# Reading a minibinder's interface with an AIG2-like enzyme

Our target is an AIG2-like gamma-glutamyl cyclotransferase from Alphaproteobacteria, possibly just one domain of the protein. The site spans a set of strands, a neighboring helix and nearby loops, with a mixture of hydrophobic and charged side chains.

Here is the target sequence: MTNRKVQVFFYGSFISLSVLEEAGIKKRAFAPACIHGYEMLMQPVANLHENGDGVVYGILANLTHEELDTLYTTHLSSFTDYEYHPEAMLVTTRGGKIVPALVYVCDNMKPEQAKTEYIEKVLKAAKSYGFPGWYIDHIESHRPLDDPKKRN

And here is our starting binder, 80 residues with two helices: RRRLRDRFLIRFLRERRYEQIQAALTALYYLEEYYEYLMRKSKKKKKGKNKKNRRKIRRFRRAYYRLFERLRKLFRRFKR

Modelled complex:
């Protein structure tokens, strides 16, 4: 019972399947999707903020609670010291279907610039899924000021 | 808890959005399973941090209320 897989929506570095494999998550099916009512900011790592018109893009995957615990307590520490916890949300698939998922968020993140290397990791995966151009631009806008690719 | 669930179901059956209600209930079930997992694992998660467990319970309650409010907004929009 405790090892059943649950659907989770990833929107930060875990949208990269190679990051998931490095964390010991065996290969599995995933699907691009989005959530409404939130905006994603990377300050310094991906997090969600309520925004009635906002949209966040990511992937749906099925993991056990043990796998999720490992991701968000052990492996996440290679990216940030912030703690994340799940919330129950409704996610919209590319076919327009509304499905259940857990979405991990942080309550107490202090805004800081993201690191280029983190941004690049998220960008590579986001581009591979064909997320909209405005969303790619949104991710790009989080580059730190000292990044030579920073335009704005 | 059970009373809240019954009221949810009745209202949504009238508005014929049964599938979205089932998705929301499933998402809440995933979250309940998460906290059951943590309770089993928290047999002294490190230092028997009852403080940490109480914080997690507070967050579950908050997530539950946020989901409820979001469902309310979704059904208001679909009334059009």
């Amino acid at each position: 019972m405790t090892n059943r897989k649950v659907q989770v929506f990833f929107y930060g570095s875990f949208i990269s399947l190679s990051v998931l494999e490095e964390a010991g998550i065996k290969k599995r099916a995933f699907a691009p999707a989005c959530i409404h009512g939130y905006e994603m900011l990377m300050q310094p790592v991906a997090n969600l903020h309520e925004n009635g018109d906002g949209v966040v893009y990511g992937i749906l995957a099925n993991l056990t609670h043990e796998e999720l615990d490992t991701l968000y307590t052990t492996h996440l520490s290679s990216f940030t010291d912030y703690e994340y916890h799940p919330e129950a949300m409704l996610v919209t698939t590319r076919g327009g279907k509304i499905v259940p998922a857990l979405v991990y968020v942080c309550d107490n993140m202090k805004p800081e610039q993201a690191k280029t290397e983190y941004i690049e990791k998220v960008l590579k995966a986001a581009k591979s899924y064909g997320f909209p151009g405005w969303y790619i631009d949104h991710i790009e806008s989080h580059r730190p000021l000292d990044d030579p690719k920073k335009r704005n | 808890r059970r009373r809240l669930r019954d009221r949810f179901l009745i209202r949504f059956l009238r508005e014929r959005r049964y599938e979205q209600i089932q998705a929301a209930l499933t998402a809440l079930y995933y979250l309940e399973e998460y906290y059951e997992y943590l309770m089993r694992k928290s047999k002294k998660k490190k230092k028997g941090k009852n403080k940490k467990n109480r914080r997690k319970i507070r967050r579950f309650r908050r997530a539950y209320y946020r989901l409820f409010e979001r469902l309310r907004k979704l059904f208001r929009r679909f009334k059009r």

Every structure and outcome we discuss is a computer prediction, and none is a measurement of binding. We compare each design with the parent, meaning the best binder up to that point.

## 1. Y29E

We begin with Y29E in the binder's first helix, and the predicted effect is neutral. Tyr29 hydrogen-bonds to the target's Arg4. You might expect glutamate to pair with that arginine, but it makes no lasting contact, so the original bond appears dispensable. We keep the starting binder as the parent.

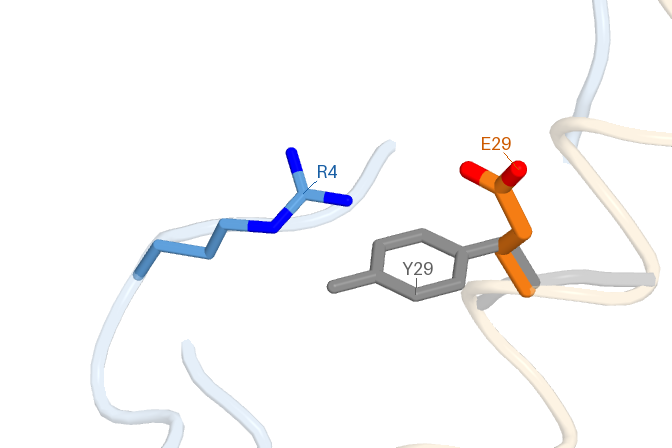
Y29E beside the target's Arg4, with the old side chain in gray, the new one in orange and target residues in blue. Dashes in these pictures mark polar contacts in a single prediction; only those that persist from model to model count as bonds in the text.

## 2. Y30V

Next door, Y30V has a negative predicted effect. The tyrosine lies across the target's Val6, Gln7, Pro100 and Leu102, whereas valine reaches only Leu102. The binder's Ala27 and Leu31 lose some packing too, and a new salt bridge elsewhere does not compensate. Valine is probably too short to cover this largely hydrophobic patch.

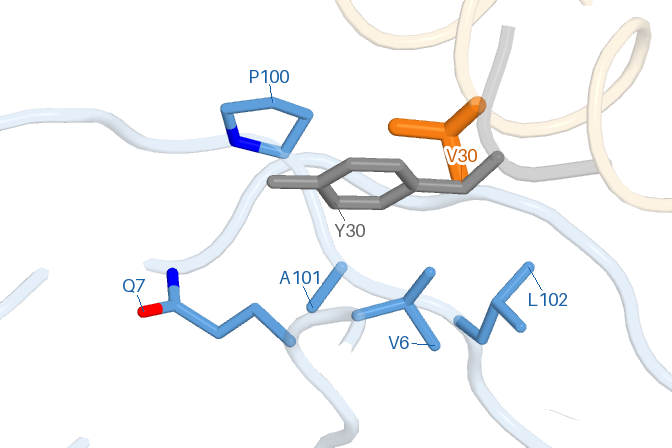
Y30V with the target's Val6, Gln7, Pro100, Ala101 and Leu102.

## 3. L31A and A63G

For L31A together with A63G, the predicted effect is negative. Leu31 nestles against the target's Pro86, Ala88 and Leu102, while alanine only grazes Leu102. Position 63, in the second helix, has no steady contact before or after. Lost hydrophobic packing is a plausible cause, but glycine could also loosen its helix, and we cannot separate the two.

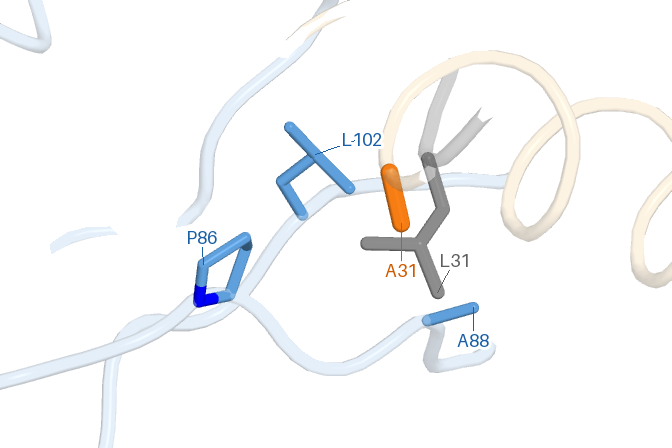
L31A with the target's Pro86, Ala88 and Leu102.

## 4. A23L and R70Q

Pairing A23L with R70Q is predicted to be neutral. Leucine keeps alanine's contact with the target's Pro100 and trades Val99 for Ile98. Gln70 retains arginine's hydrogen bond to the target's His36 backbone, gives up Tyr38, and both touches Leu90 and bonds to its backbone. These exchanges seem to balance, and the parent stays.

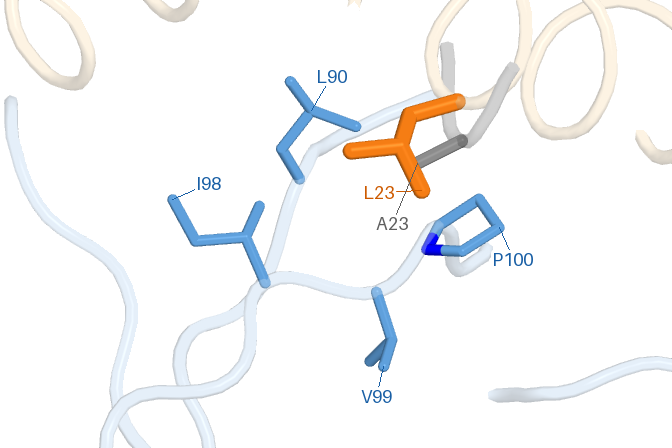
A23L with the target's Leu90, Ile98, Val99 and Pro100.

## 5. A27Q

Now take A27Q, whose predicted effect is strongly negative. Ala27 sits against the target's Ala88 and Pro100. With glutamine, the binder has no reliable placement, so we cannot read new contacts. My inference is that a long polar side chain finds no room where the helix runs this close to the strands.

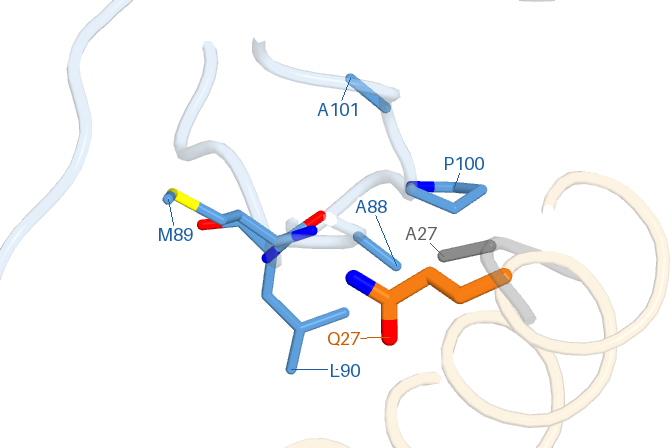
A27Q with the target's Ala88, Met89, Leu90, Pro100 and Ala101.

## 6. Y30F and E33P

Combining Y30F and E33P gives a large negative predicted effect. In the parent, Tyr30 covers its hydrophobic patch, and Glu33 forms a salt bridge with the target's Arg4 while leaning on His65. The new complex is too uncertain to interpret. Phenylalanine keeps the ring, whereas proline disrupts a helix's backbone hydrogen bonds. That makes proline a natural suspect, though neither substitution is tested alone.

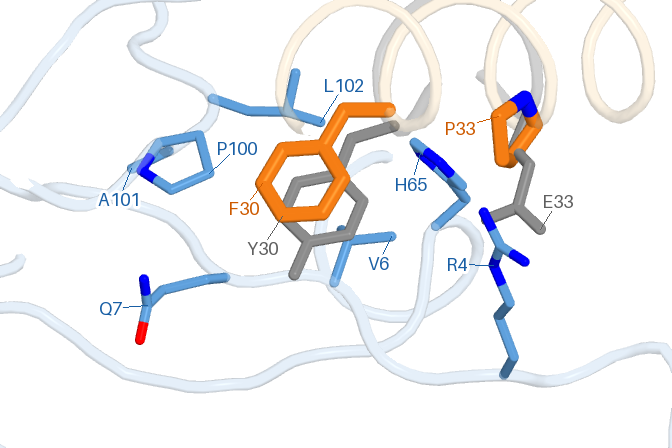
Y30F and E33P with the target's Arg4, Val6, Gln7, His65, Pro100, Ala101 and Leu102.

## 7. Y34S and Y37P

The predicted effect of Y34S with Y37P is negative. Tyr34 rests on the target's His65 and Pro86, which serine merely brushes. Tyr37 lies along the target's His65, Glu66 and Asp69, hydrogen-bonding to the last, while proline only skims Met1. The binder's Lys41 also loses its salt bridge to Asp69. Missing rings and a disturbed helix could both contribute.

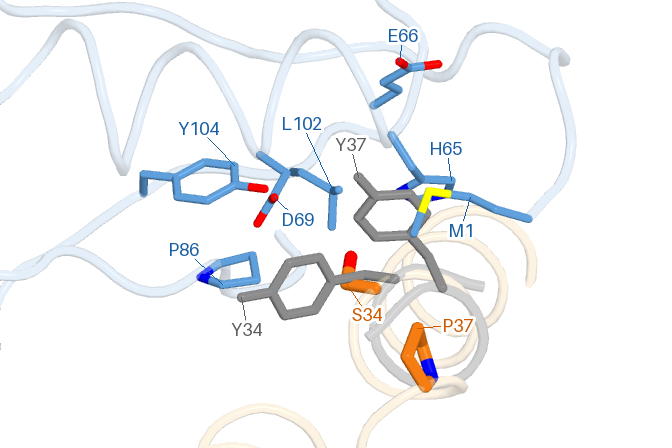
Y34S and Y37P with the target's Met1, His65, Glu66, Asp69, Pro86, Leu102 and Tyr104.

## 8. A23G

Back at position 23, A23G comes out negative in the prediction. Alanine's methyl group meets the target's Val99 and Pro100, but glycine makes only glancing contact with Leu90 and Pro100. Since leucine is tolerated in design 4, this position seems to want some nonpolar side chain, for packing or for helix stability.

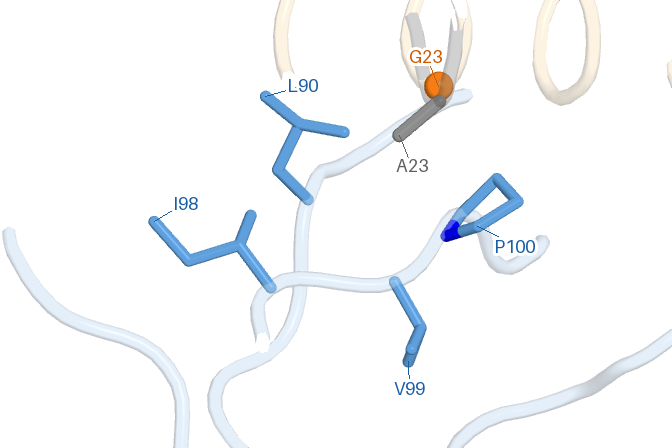
A23G with the target's Leu90, Ile98, Val99 and Pro100.

## 9. Y30I

With Y30I, we see a strongly negative predicted effect. Isoleucine holds on to the target's Val6 and Leu102 but loses Gln7 and Pro100. Hydrophobicity alone is evidently not enough, and a broad, flat ring probably suits the surface better. The contacts do not explain why isoleucine fares worse than valine.

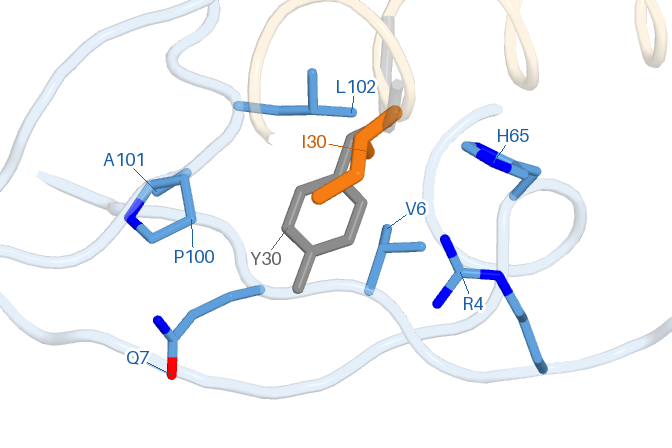
Y30I with the target's Arg4, Val6, Gln7, His65, Pro100, Ala101 and Leu102.

## 10. R40Q

R40Q leaves the prediction essentially unchanged. Both arginine and glutamine sit at the fringe of the interface, hardly reaching the target's Thr2. The positive charge appears to add little in this parent, which we retain.

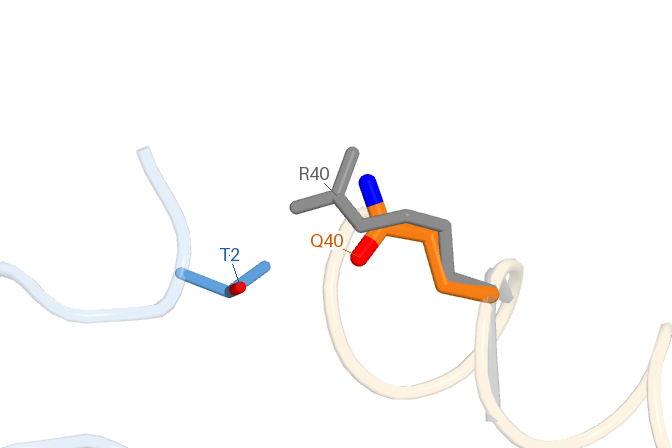
R40Q with the target's Thr2.

## 11. A63L and L71M

In the second helix, A63L and L71M together have a neutral predicted effect. Neither alanine nor leucine at 63 engages the target steadily, and Met71 loses the contact Leu71 makes with the target's Leu90. That contact looks peripheral. Neither substitution is carried forward.

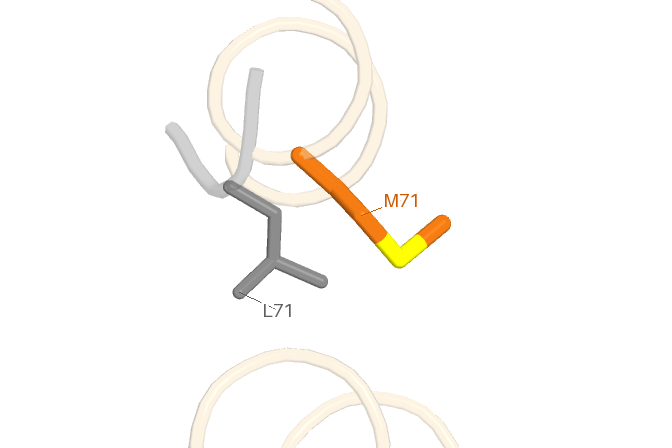
L71M, with the old binder laid onto the new pose and no target residue near enough to draw.

## 12. T26G

For T26G, the predicted effect is negative. Threonine presses against the target's Pro100, and glycine scarcely reaches it. The binder's Glu19 and Ala23 pick up contacts with the target's Ile98, but these do not make up the difference. Reduced cover over Pro100 and a more flexible helix are both plausible reasons.

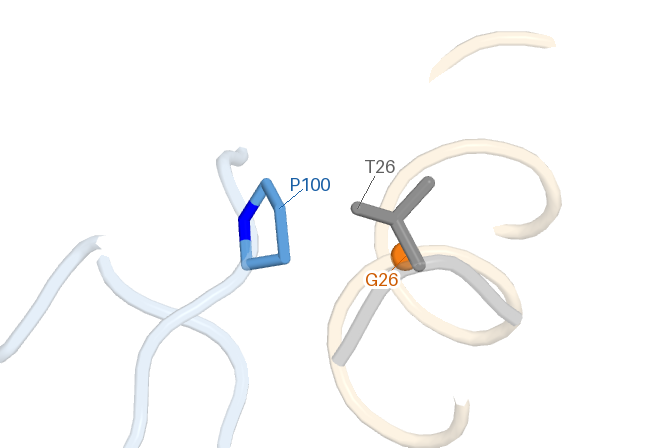
T26G with the target's Pro100.

## 13. E33S and R59H

Together, E33S and R59H have a positive predicted effect. Ser33 gives up glutamate's salt bridge to the target's Arg4 and hydrogen-bonds to His65. His59 stays against the target's His85 but lacks arginine's salt bridge to Asp107.

Elsewhere, the binder's Glu19 bonds to the target's Ile98 backbone, Gln20 reaches Leu90 and Tyr30 adds Ala101, while binder Ala27 and Leu31 lose some packing. Shorter side chains may let the helices settle differently, though we cannot credit either substitution individually. This design becomes the parent.

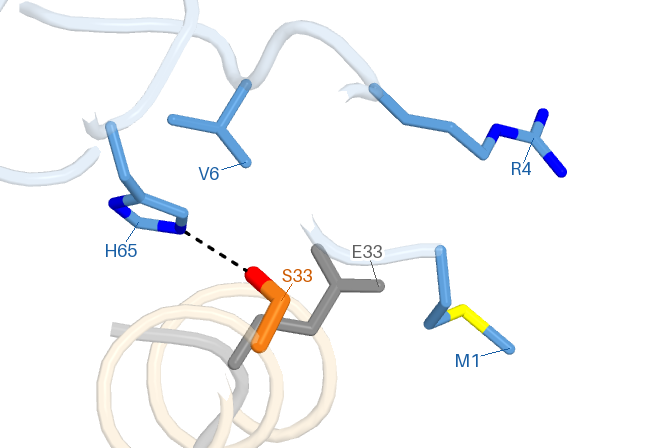
E33S with the target's Met1, Arg4, Val6 and His65.

## 14. Y29F

On this new parent, Y29F is neutral in the prediction. Tyr29 here only brushes the target's Arg4, and phenylalanine lies against it more fully. As with glutamate earlier, the identity of this residue seems to matter little, and tyrosine stays.

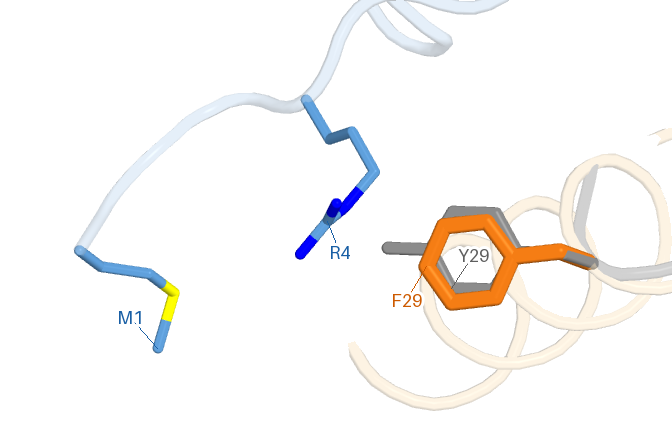
Y29F with the target's Met1 and Arg4.

## 15. A27G

The predicted effect of A27G is positive. Alanine in this parent and glycine in its place both touch the target's Ala88 and Pro100 only lightly, and the binder's Glu19 gains contact with the target's Lys97. The local contacts do not explain the gain. Recalling the glutamine result, I suspect that less bulk eases a close approach. We carry Gly27 forward into the parent.

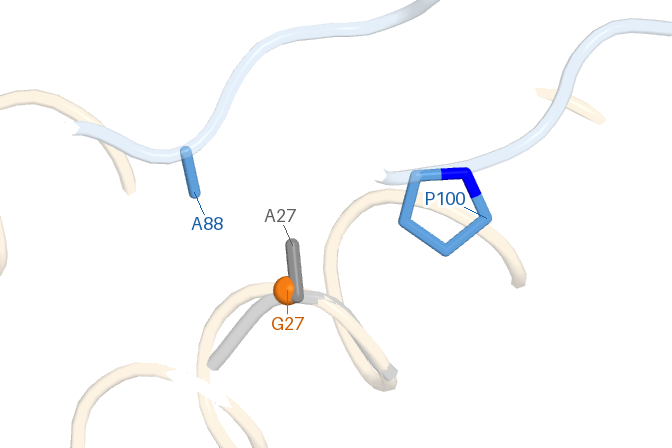
A27G with the target's Ala88 and Pro100.

## 16. L31V and R40Y

L31V combined with R40Y has a large negative predicted effect. Valine keeps leucine's contact with the target's Ala88 but misses Leu102. Tyr40 still touches the target's Thr2, without the hydrogen bond arginine makes in this parent. The binder shifts, and its Arg16 and Glu19 lose contacts along the target's Gly96 to Ile98. Shortening residue 31 again accompanies a loss, although the tyrosine may share responsibility.

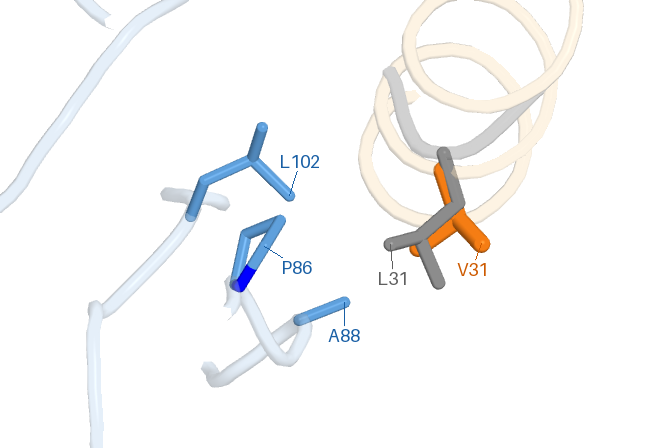
L31V with the target's Pro86, Ala88 and Leu102.

## 17. Y30D and K52R

For Y30D with K52R, the predicted effect is strongly negative. Of the patch that Tyr30 covers, aspartate retains only the target's Val6, and the binder adopts a different pose. Lys52 has just a faint contact with the target's Glu83, and arginine has no stable one. A short, charged side chain on a hydrophobic surface is the likelier cause, consistent with the single substitutions at 30.

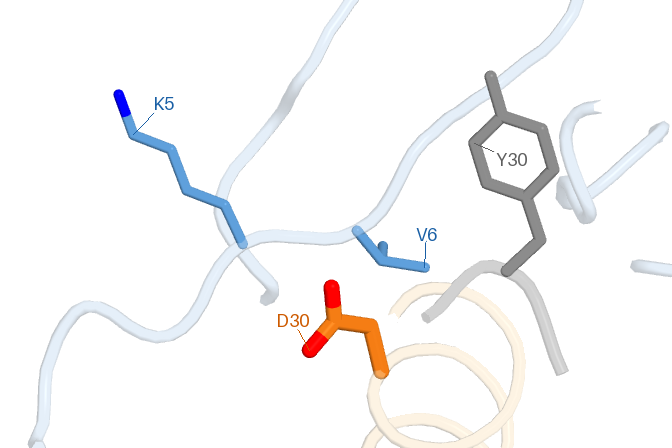
Y30D with the target's Lys5 and Val6, the old binder laid onto the new pose.

## What this target wants

Our best binder is design 15, carrying A27G, E33S and R59H. Its predicted effect relative to the start is strongly positive, and its interface is modelled with confidence.

Here is its sequence: RRRLRDRFLIRFLRERRYEQIQAALTGLYYLESYYEYLMRKSKKKKKGKNKKNRRKIRHFRRAYYRLFERLRKLFRRFKR

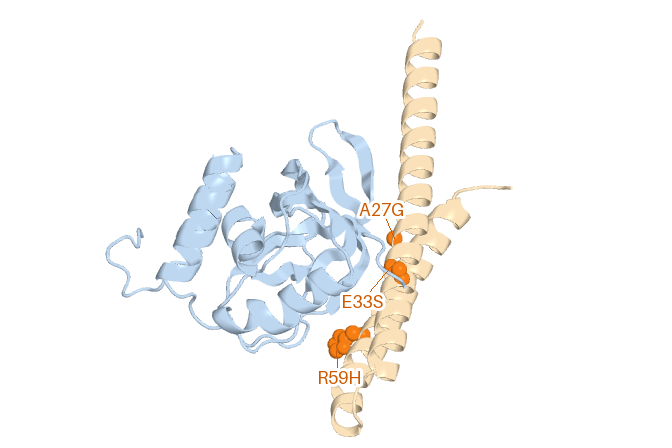
The final complex, with the target in pale blue, the binder in pale orange and side chains that differ from the start as orange spheres.

The predictions favor an interface carried by the binder's first helix. The clearest preference is for tyrosine at 30, spread over the target's Val6, Gln7, Pro100, Ala101 and Leu102. Around the target's Pro100, they favor a nonpolar side chain at binder position 23, threonine over glycine at 26, and minimal bulk at 27, where glycine does best.

On the evidence of paired substitutions, they also favor the binder's Leu31 against target Ala88 and Leu102, its Tyr34 and Tyr37 around target His65, and its Ser33 together with His59. The second helix adds modelled salt bridges to the target's Asp69, Glu83, Glu87 and Asp107, though these are not tested individually. Binder positions 29, 63, 70 and 71 look more forgiving.

What the predictions disfavor is replacing the ring at 30 with a branched or acidic side chain, crowding 27, stripping 23 or 26 down to glycine and, less certainly, shortening 31 or putting proline in the first helix.